# Nanobody against a MalT-like TPR domain: which mutations help the predicted interface?

The residue to look at first is a tyrosine on the target's first helix. It offers a broad aromatic ring with a hydroxyl at its edge, and in the starting design three binder residues lean on it. The target is a MalT-like TPR region domain-containing protein from leotiomyceta, and the sequence used here may be just one domain of it. The binder is a nanobody, which makes most of its contacts through three variable loops, CDR1 to CDR3. Every structure and every outcome below was computed by a structure prediction model, not measured.

Target sequence: MRETVGERDFYTANVAHKIAEHLIRLGRNEEAIAMINDALEIWSVDPNAHKNEIARTTFLKGKLLSDMGEMQKASIAFRVACGLRKDITKEARDLNSLTMEDFDEIVAFWAR

Starting nanobody: QVQLVESGGGLVQAGGSLRLSCAASGNIFSDYAVGWYRQTPGSQRELVATILWYANVPAGNTNYVDSVKGRFTISGDNAKNTVYLQMSSLKPEDTAVYYCNLIRADPKKRKLEHYWGQGTQVTVSS

Here is the predicted structure of the unmutated complex.
């Protein structure tokens, strides 16, 4: 996998994800959604190469949407994240048992 | 904008040390990331080190590419709007142009913005 330098590279998407985690902690939910969507947009250029990161960011999206009362959208996000994680790890897990730690462990150490 | 000015490059003997500086001017907001990249002729820029910066919390989330881990340290000084790359135990293969990159989250636009410096040459002689 080759990363390009600039606004749309893998590093930029990871920064967007980490900023979103921080914004959620501060209760700045609309800004967090925007950062999450920006990260997902970048990775979607080559989604097969970034399944691990997409799974983690999609799970974070599900958690945030649930906290905001958007239950239908949250359910979709959780099912997508869970399905991706299952494809990656070959481990079937109950959706309700998953935490952010379960997704942090499937990305590179430097991205956590 | 933001303008970034790198400094601190130069010629150094293998095993030596240099400290690069990236000084930012303009409104960097409260949530941003700074990365150091390097590039040799004929290659793409390589990410070297990153630091995340959050409002009201000193930056604690640093990362390094494996080839520089233990030799390079990234740090920041909020009072000077400056990020540093301390380079130690330098090797000839560290020879490159080093670029500073700043990514900031504009709270009004809800979008990441990128800024680059013009680069500073580091040359490590054997």
């Amino acid at each position: 996998m080759r990363e390009t330098v600039g606004e749309r590279d893998f590093y930029t998407a990871n920064v967007a994800h980490k900023i979103a985690e921080h914004l959620i902690r501060l209760g700045r939910n609309e800004e967090a959604i925007a950062m999450i969507n920006d990260a997902l947009e970048i990775w979607s250029v080559d989604p097969n190469a970034h399944k691990n990161e997409i799974a983690r960011t999609t799970f974070l999206k599900g958690k945030l949407l649930s906290d905001m009362g958007e239950m239908q959208k949250a359910s979709i996000a959780f099912r997508v994240a869970c399905g991706l994680r299952k494809d990656i790890t070959k481990e079937a897990r109950d959706l309700n048992s998953l935490t952010m730690e379960d997704f942090d462990e499937i990305v590179a150490f430097w991205a956590r | 904008q933001v303008q970034l000015v790198e400094s601190g490059g130069g010629l150094v003997q293998a095993g030596g040390s240099l400290r690069l500086s990236c000084a930012a001017s303009g409104n960097i907001f409260s949530d941003y990331a700074v990365g150091w990249y390097r590039q040799t002729p004929g290659s793409q820029r390589e990410l070297v080190a990153t630091i995340l910066w959050y409002a009201n919390v000193p930056a604690g989330n640093t990362n390094y590419v494996d080839s520089v881990k233990g030799r390079f340290t990234i740090s920041g000084d909020n009072a000077k709007n400056t990020v540093y790359l301390q380079m130690s135990s330098l090797k000839p293969e560290d020879t490159a142009v080093y670029y500073c990159n700043l990514i900031r989250a504009d709270p009004k636009k809800r979008k990441l913005e990128h800024y680059w410096g013009q680069g500073t040459q580091v040359t490590v002689s054997s």

Numbering runs sequentially along each chain, so it won't match the usual antibody schemes.

The tyrosine is Y11. Binder residues L47, T50 and I103 packed on it at the start. Further along the same helix, the target shows V15, K18, I19 and H22. The neighbouring helix adds E30, E31, A34, M35 and D38, so the site is a greasy strip with charges around it. Each step below was made on the working design, meaning the best-ranked one up to that point.

## Step 1: N101F

The first mutation was N to F at position 101, in CDR3. The asparagine made only marginal contact with the target's Y11. Predicted binding was reduced, so the working design stayed as it was. The model gave no reliable placement for F101, which leaves no new contacts to read. A likely reason is size: a large aromatic ring may not fit where a small polar side chain sat.

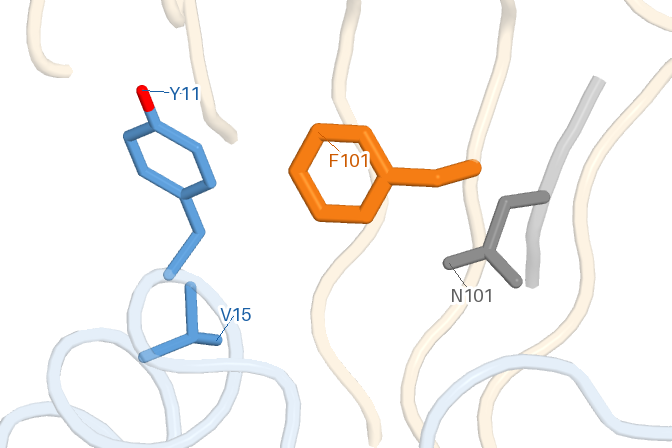
Close-up of N101F, with the old side chain in gray, the new one in orange and the target's Y11 and V15 in blue. In every panel, a dashed line is a polar contact in that particular model; the description keeps to bonds found in a majority of the models.

## Step 2: Y54G and L112I

This step paired Y to G at position 54 (CDR2) with L to I at position 112 (CDR3). Y54 packed on the target's H22, while L112 sat against T12, A16 and M35. Predicted binding was essentially unchanged, and the pair was not carried forward. G54 had no lasting contact, I112 touched T12, M35 and D38, and the whole pose shifted. L47 moved onto the target's W110, K69 onto F109 and P107 onto E31. Those new contacts may have offset the lost tyrosine, but the pair can't be split into separate effects.

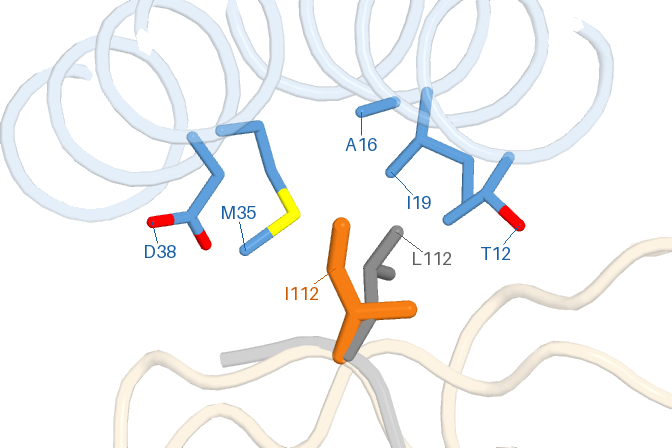
Close-up of L112I beside the target's T12, A16, I19, M35 and D38.

## Step 3: T50I and R110P

Here T became I at position 50 (CDR2) and R became P at position 110 (CDR3). T50 packed on the target's Y11, and R110 lay against A34, with E30 and E31 close by. The double mutant ranked lower than the working design, which was kept. Neither new residue was placed with confidence. The loss of a positive charge near two glutamates is one plausible cause, though this step alone can't separate it from the change at 50.

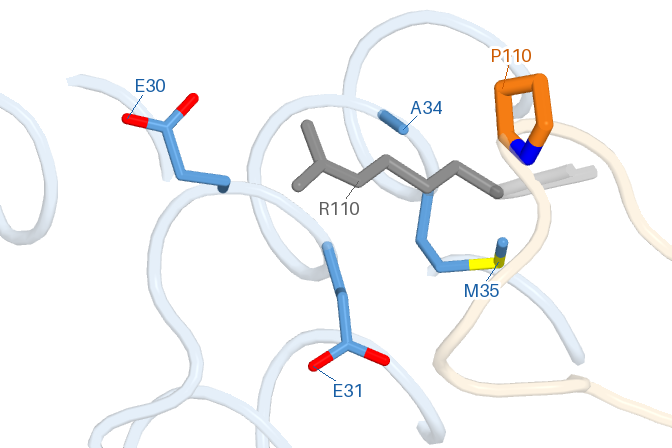
Close-up of R110P with the target's E30, E31, A34 and M35.

## Step 4: L52Y

L to Y at position 52 swapped a CDR2 leucine that packed on the target's K18. In silico it performed about level with the working design, so it was not adopted. Y52 still covered K18, reached V15 as well, and formed an H-bond to N14. R110 also picked up a salt bridge with E30. The extra contacts brought no predicted gain, and the contacts themselves don't explain why.

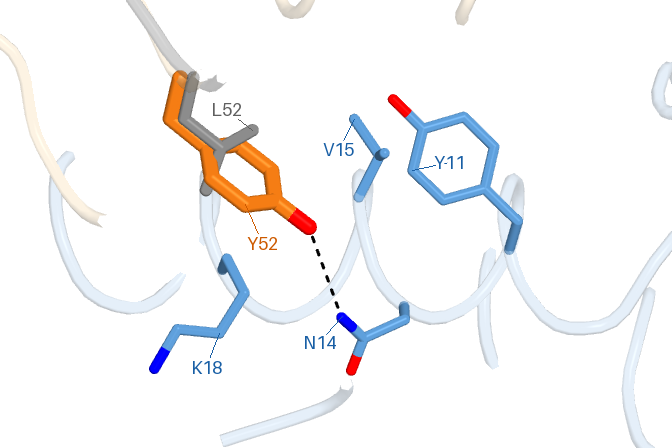
Close-up of L52Y near the target's Y11, N14, V15 and K18.

## Step 5: R110I

This was a single mutation, R to I at position 110, where the arginine packed on the target's A34. The predicted effect was negative, and R110 stayed. No trustworthy pose came with I110. Isoleucine keeps some greasy bulk but has no charge, so the result fits the idea that a positive side chain suits the neighbourhood of E30 and E31.

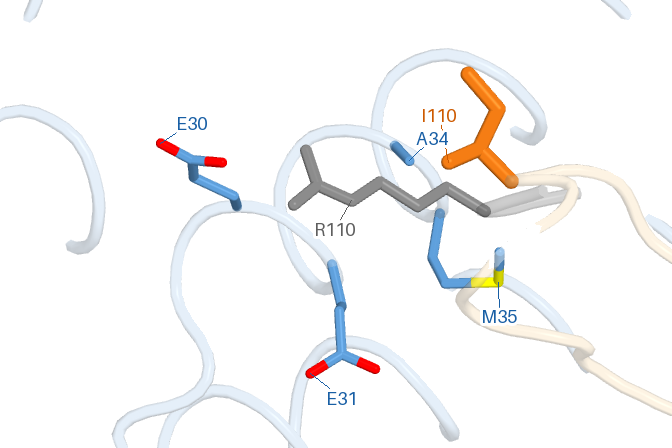
Close-up of R110I with the target's E30, E31, A34 and M35.

## Step 6: I103F

I to F at position 103 changed a CDR3 residue that packed on the target's Y11 and V15. The mutation was predicted to destabilize the complex, and the working design went on without it. F103 could not be placed reliably. Phenylalanine is just as greasy but larger and flatter, so the likely problem is fit, not polarity.

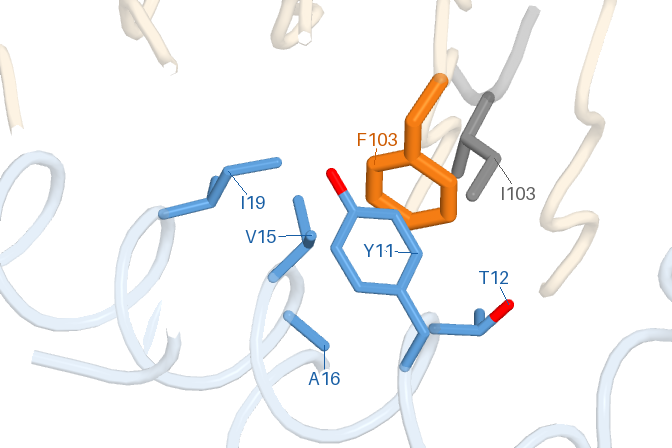
Close-up of I103F with the target's Y11, T12, V15, A16 and I19.

## Step 7: D31L and H114K

The pair here was D to L at position 31 (CDR1) and H to K at position 114 (CDR3). D31 held a salt bridge with the target's R28, while H114 packed on T12 and H-bonded to it. Predicted binding came out level, and neither mutation was kept. The pose shifted: L31 settled on I19 and L23, and K114 formed salt bridges with E3 and D9, plus a backbone-to-backbone H-bond with E3. W116 also H-bonded to E3, and L47 packed on W110. One salt bridge was traded for others, which may be why the balance barely moved.

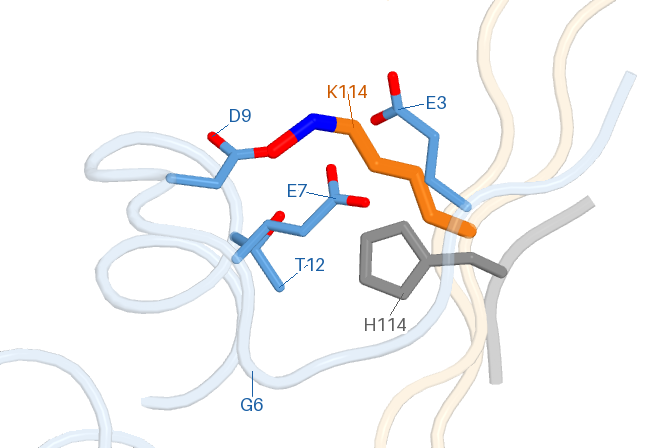
Close-up of H114K with the target's E3, G6, E7, D9 and T12.

## Step 8: Y54F and R110P

Y to F at position 54 was combined with R to P at position 110. As before, Y54 packed on the target's H22 and R110 on A34. This double mutant underperformed the working design in silico and was dropped. Neither F54 nor P110 had a dependable pose. Losing the arginine's charge is again a reasonable suspect, since I110 alone also ranked lower, but F54 is neither blamed nor cleared.

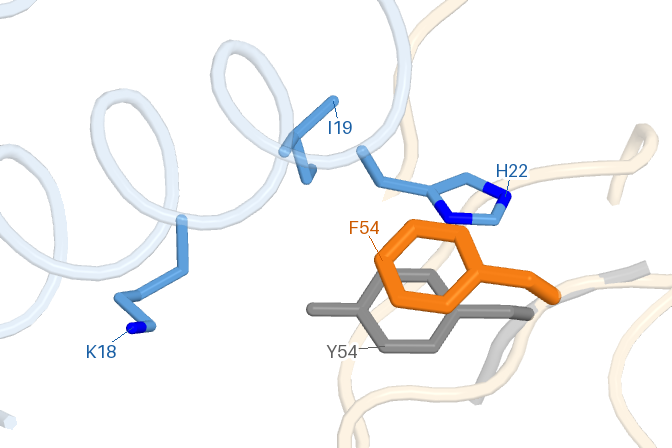
Close-up of Y54F with the target's K18, I19 and H22.

## Step 9: K111R and L112P

Two neighbours in CDR3 changed together: K to R at position 111 and L to P at position 112. K111 only grazed the target's M35, whereas L112 packed on T12, A16 and M35. The pair ranked lower, leaving the working design as it was. The model was not confident about where either new residue sat. K to R keeps the charge, so the smaller, less greasy proline is the likelier cause, though the two were never separated.

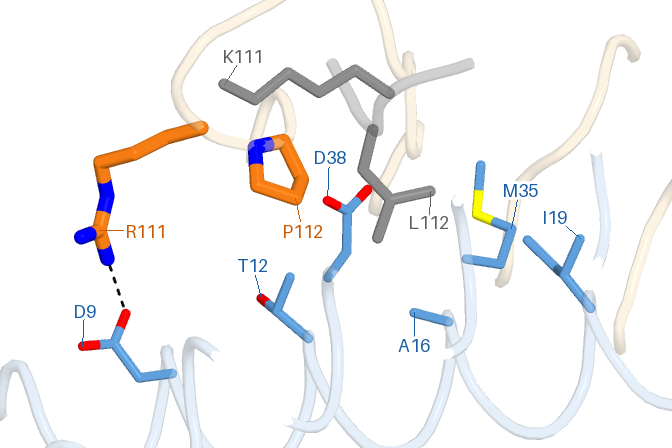
Close-up of L112P and K111R with the target's D9, T12, A16, I19, M35 and D38.

## Step 10: I103V

Position 103 came up again, this time as I to V. The isoleucine packed on the target's Y11 and V15. Predicted binding was reduced, and I103 was retained. V103 had no confident placement. Valine is slightly smaller and phenylalanine is larger, yet both ranked lower, which suggests a pocket that is particular about size.

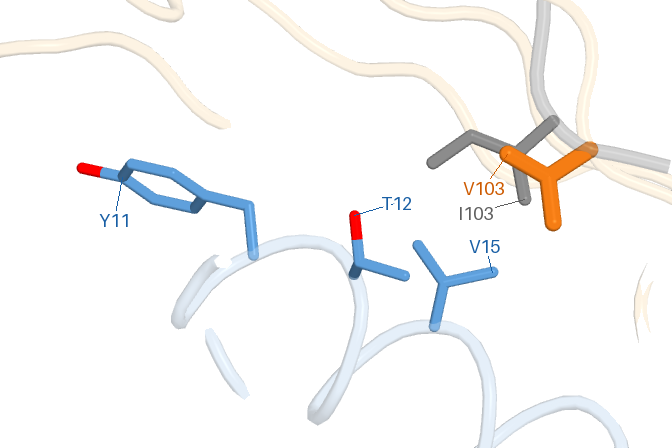
Close-up of I103V with the target's Y11, T12 and V15.

## Step 11: P107V and H114F

This step joined P to V at position 107 with H to F at position 114, both in CDR3. P107 made slight contact with the target's R28 and E31, and H114 packed on T12 with an H-bond to it. The predicted effect was negative, so both original residues stayed. Neither replacement could be placed reliably. Phenylalanine can't make the histidine's side-chain H-bonds, which may have contributed, but the pair leaves the cause open.

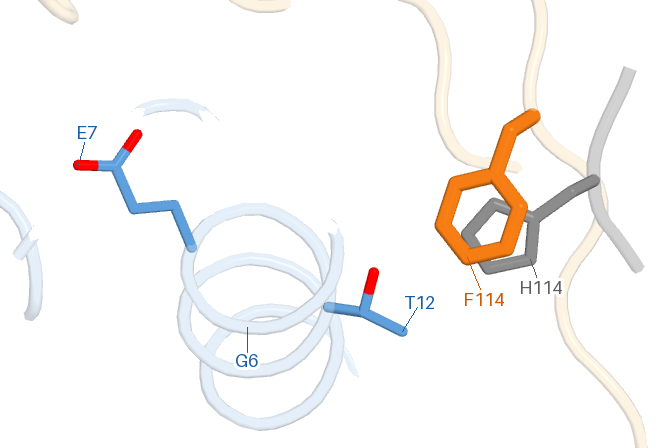
Close-up of H114F with the target's G6, E7 and T12.

## Step 12: L52V and Y54L

Two CDR2 residues changed: L to V at position 52 and Y to L at position 54. L52 packed on the target's K18, and Y54 on H22. Together they were predicted to destabilize the complex, and the working design was unchanged. There was no dependable pose for either. Valine reaches less far than leucine, so weaker cover over K18 is possible, but this step doesn't say which mutation mattered.

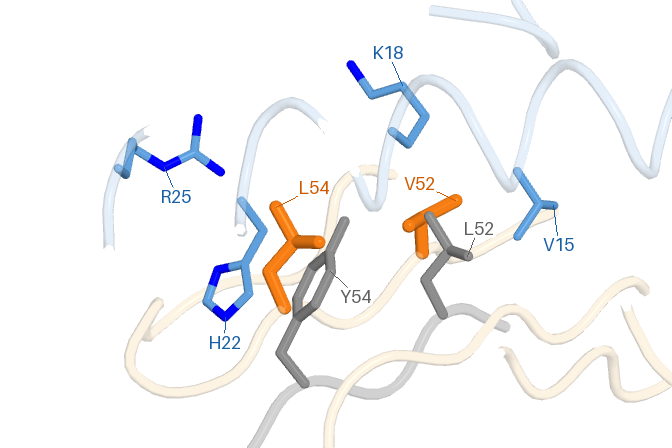
Close-up of Y54L and L52V with the target's V15, K18, H22 and R25.

## Step 13: Y54L

Y to L at position 54 was then made alone, again replacing the tyrosine that packed on the target's H22. It outperformed the working design in silico and became the new working design. L54 kept H22 and added I19, D31 now packed on I19, and R110 formed a salt bridge with E30. A compact greasy side chain probably suits I19 better than a tyrosine with its polar hydroxyl. Set beside step 12, this also points to L52V as the harmful half of that pair.

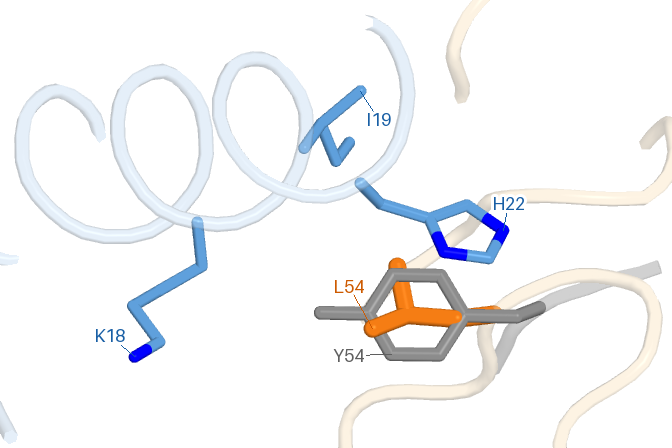
Close-up of Y54L with the target's K18, I19 and H22.

## Step 14: D31I and H114S

With L54 in place, D became I at position 31 and H became S at position 114. D31 now packed on the target's I19, and H114 on E7 and T12. The pair ranked far lower, and the working design was kept. No reliable contacts came from either residue. Losing an acidic side chain and shrinking the histidine could both hurt, and nothing here tells them apart.

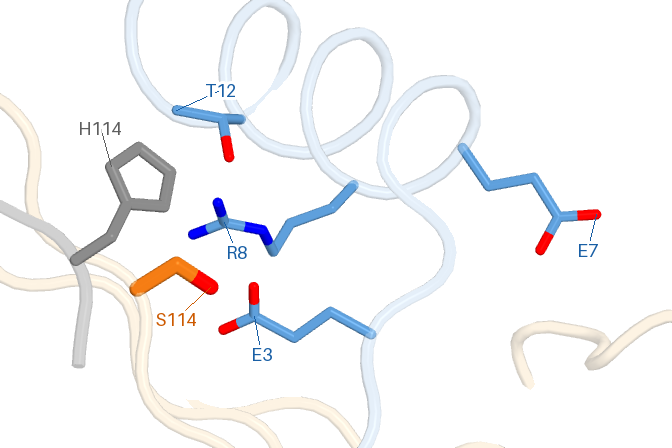
Close-up of H114S with the target's E3, E7, R8 and T12.

## Step 15: P107S

P to S at position 107 altered a CDR3 residue that lightly touched the target's R28 and E31. Predicted binding held steady, and the mutation was not carried forward. S107 kept only a faint contact with E31, and L54 no longer packed on I19. A residue at the rim with so little contact probably has little to lose.

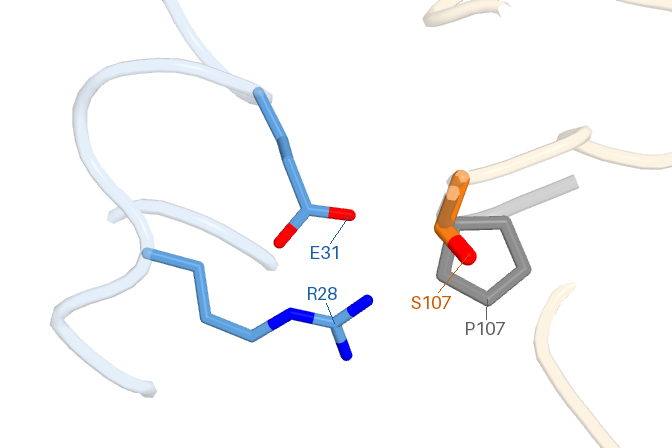
Close-up of P107S with the target's R28 and E31.

## Step 16: V34R

V to R at position 34 put a new side chain into CDR1, where the valine made slight contact with the target's Y11. The predicted effect was strongly negative, and V34 remained. R34 had no confident pose. A long, charged side chain is probably a poor replacement for a small greasy one here.

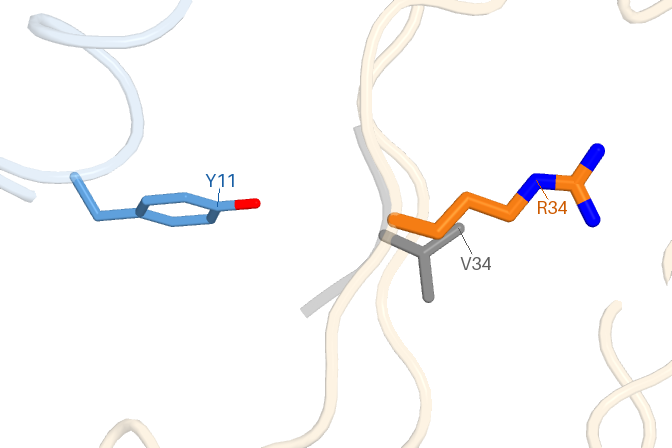
Close-up of V34R near the target's Y11, with the variant laid onto the earlier design's pose.

## Step 17: N56D and A105Y

This step combined N to D at position 56 (CDR2) with A to Y at position 105 (CDR3). N56 had no steady contact with the target, and A105 only brushed I19. The double mutant ranked far higher and became the new working design. D56 formed a salt bridge with the target's R25 and an H-bond to H22. Y105 packed on I19, L23, E31 and M35 and H-bonded to E31. D31 gained an H-bond to H22 and K111 a salt bridge with D38, while R110 lost its salt bridge with E30 and I103 its contact with T12. New charge pairing and a large aromatic surface are both plausible reasons, but their shares are unknown.

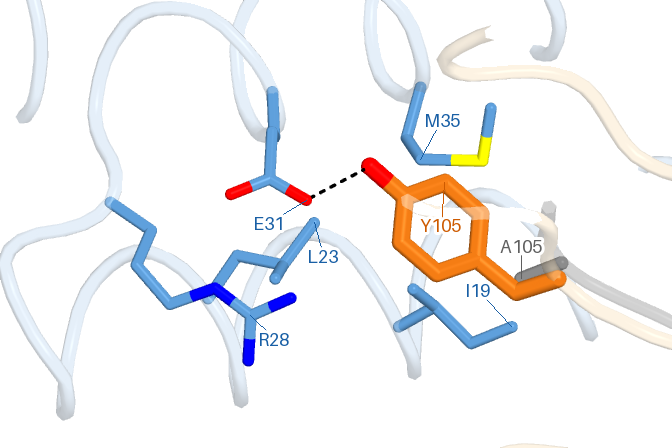
Close-up of A105Y with the target's I19, L23, R28, E31 and M35.

## Step 18: H114Q

H to Q at position 114 replaced a histidine that now H-bonded to the target's R8 and packed on T12. Predicted binding was unchanged, so H114 stayed. Q114 H-bonded to T12 instead, I103 regained T12, and R110 lost its packing on E30. Glutamine is also polar and can H-bond, which may be why the swap was nearly neutral.

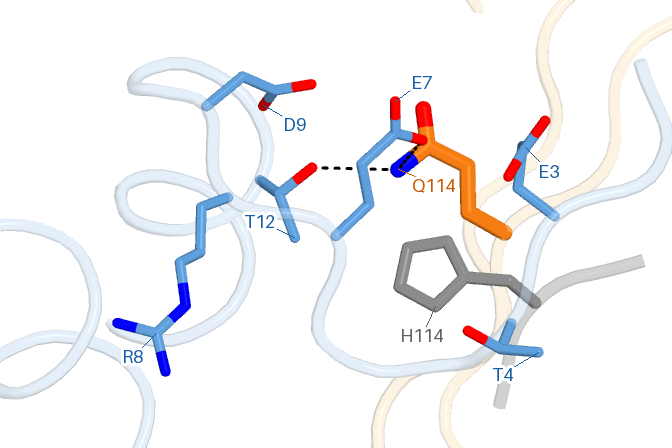
Close-up of H114Q with the target's E3, T4, E7, R8, D9 and T12.

## Where it ended up

The best-ranked design overall was the one from step 17, which carries Y54L, N56D and A105Y. It is predicted to bind far better than the starting nanobody, with a confidently modelled interface.

Final nanobody: QVQLVESGGGLVQAGGSLRLSCAASGNIFSDYAVGWYRQTPGSQRELVATILWLADVPAGNTNYVDSVKGRFTISGDNAKNTVYLQMSSLKPEDTAVYYCNLIRYDPKKRKLEHYWGQGTQVTVSS

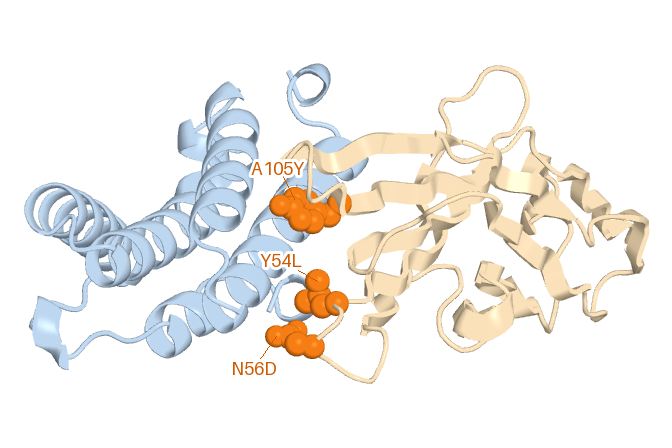
The whole final complex, with the target in pale blue, the binder in pale orange and the side chains that differ from the start as orange spheres.

## What this target wants from a binder

Along the first helix, the predictions favor greasy side chains of a well-chosen size. Position 103 wants isoleucine against Y11 and V15, since both the larger phenylalanine and the smaller valine ranked lower. Leucine at 54 suits I19 and H22. Leucine at 52 covers K18; tyrosine was tolerated there, while valine looked harmful alongside L54. L112 fills the space near V15, A16 and M35. Isoleucine was tolerated there in one pair, and proline is a doubtful choice.

Around that strip, the predictions favor matched charges and H-bonds. Aspartate at 56 answers R25 and H22, and tyrosine at 105 covers I19, L23 and M35 while H-bonding to E31. These two arrived together, so keep them together until each is modelled alone. Arginine at 110 looks worth keeping beside E30 and E31: isoleucine alone ranked lower, and so did both pairs containing proline. K111 pairs with D38 in the final model.

Some positions are less settled. Aspartate at 31 is a sensible default, as leucine was neutral in one pair and isoleucine sat in a pair that ranked far lower. At 114, histidine and glutamine looked equivalent and lysine was tolerated in a pair, while the pairs with phenylalanine or serine fell. Position 107 accepted serine at no predicted cost.

The clearest things to avoid are arginine at 34 and phenylalanine at 101. More generally, the predictions disfavor adding bulk or charge where the original residue barely meets the target, unless the new side chain has a definite partner there.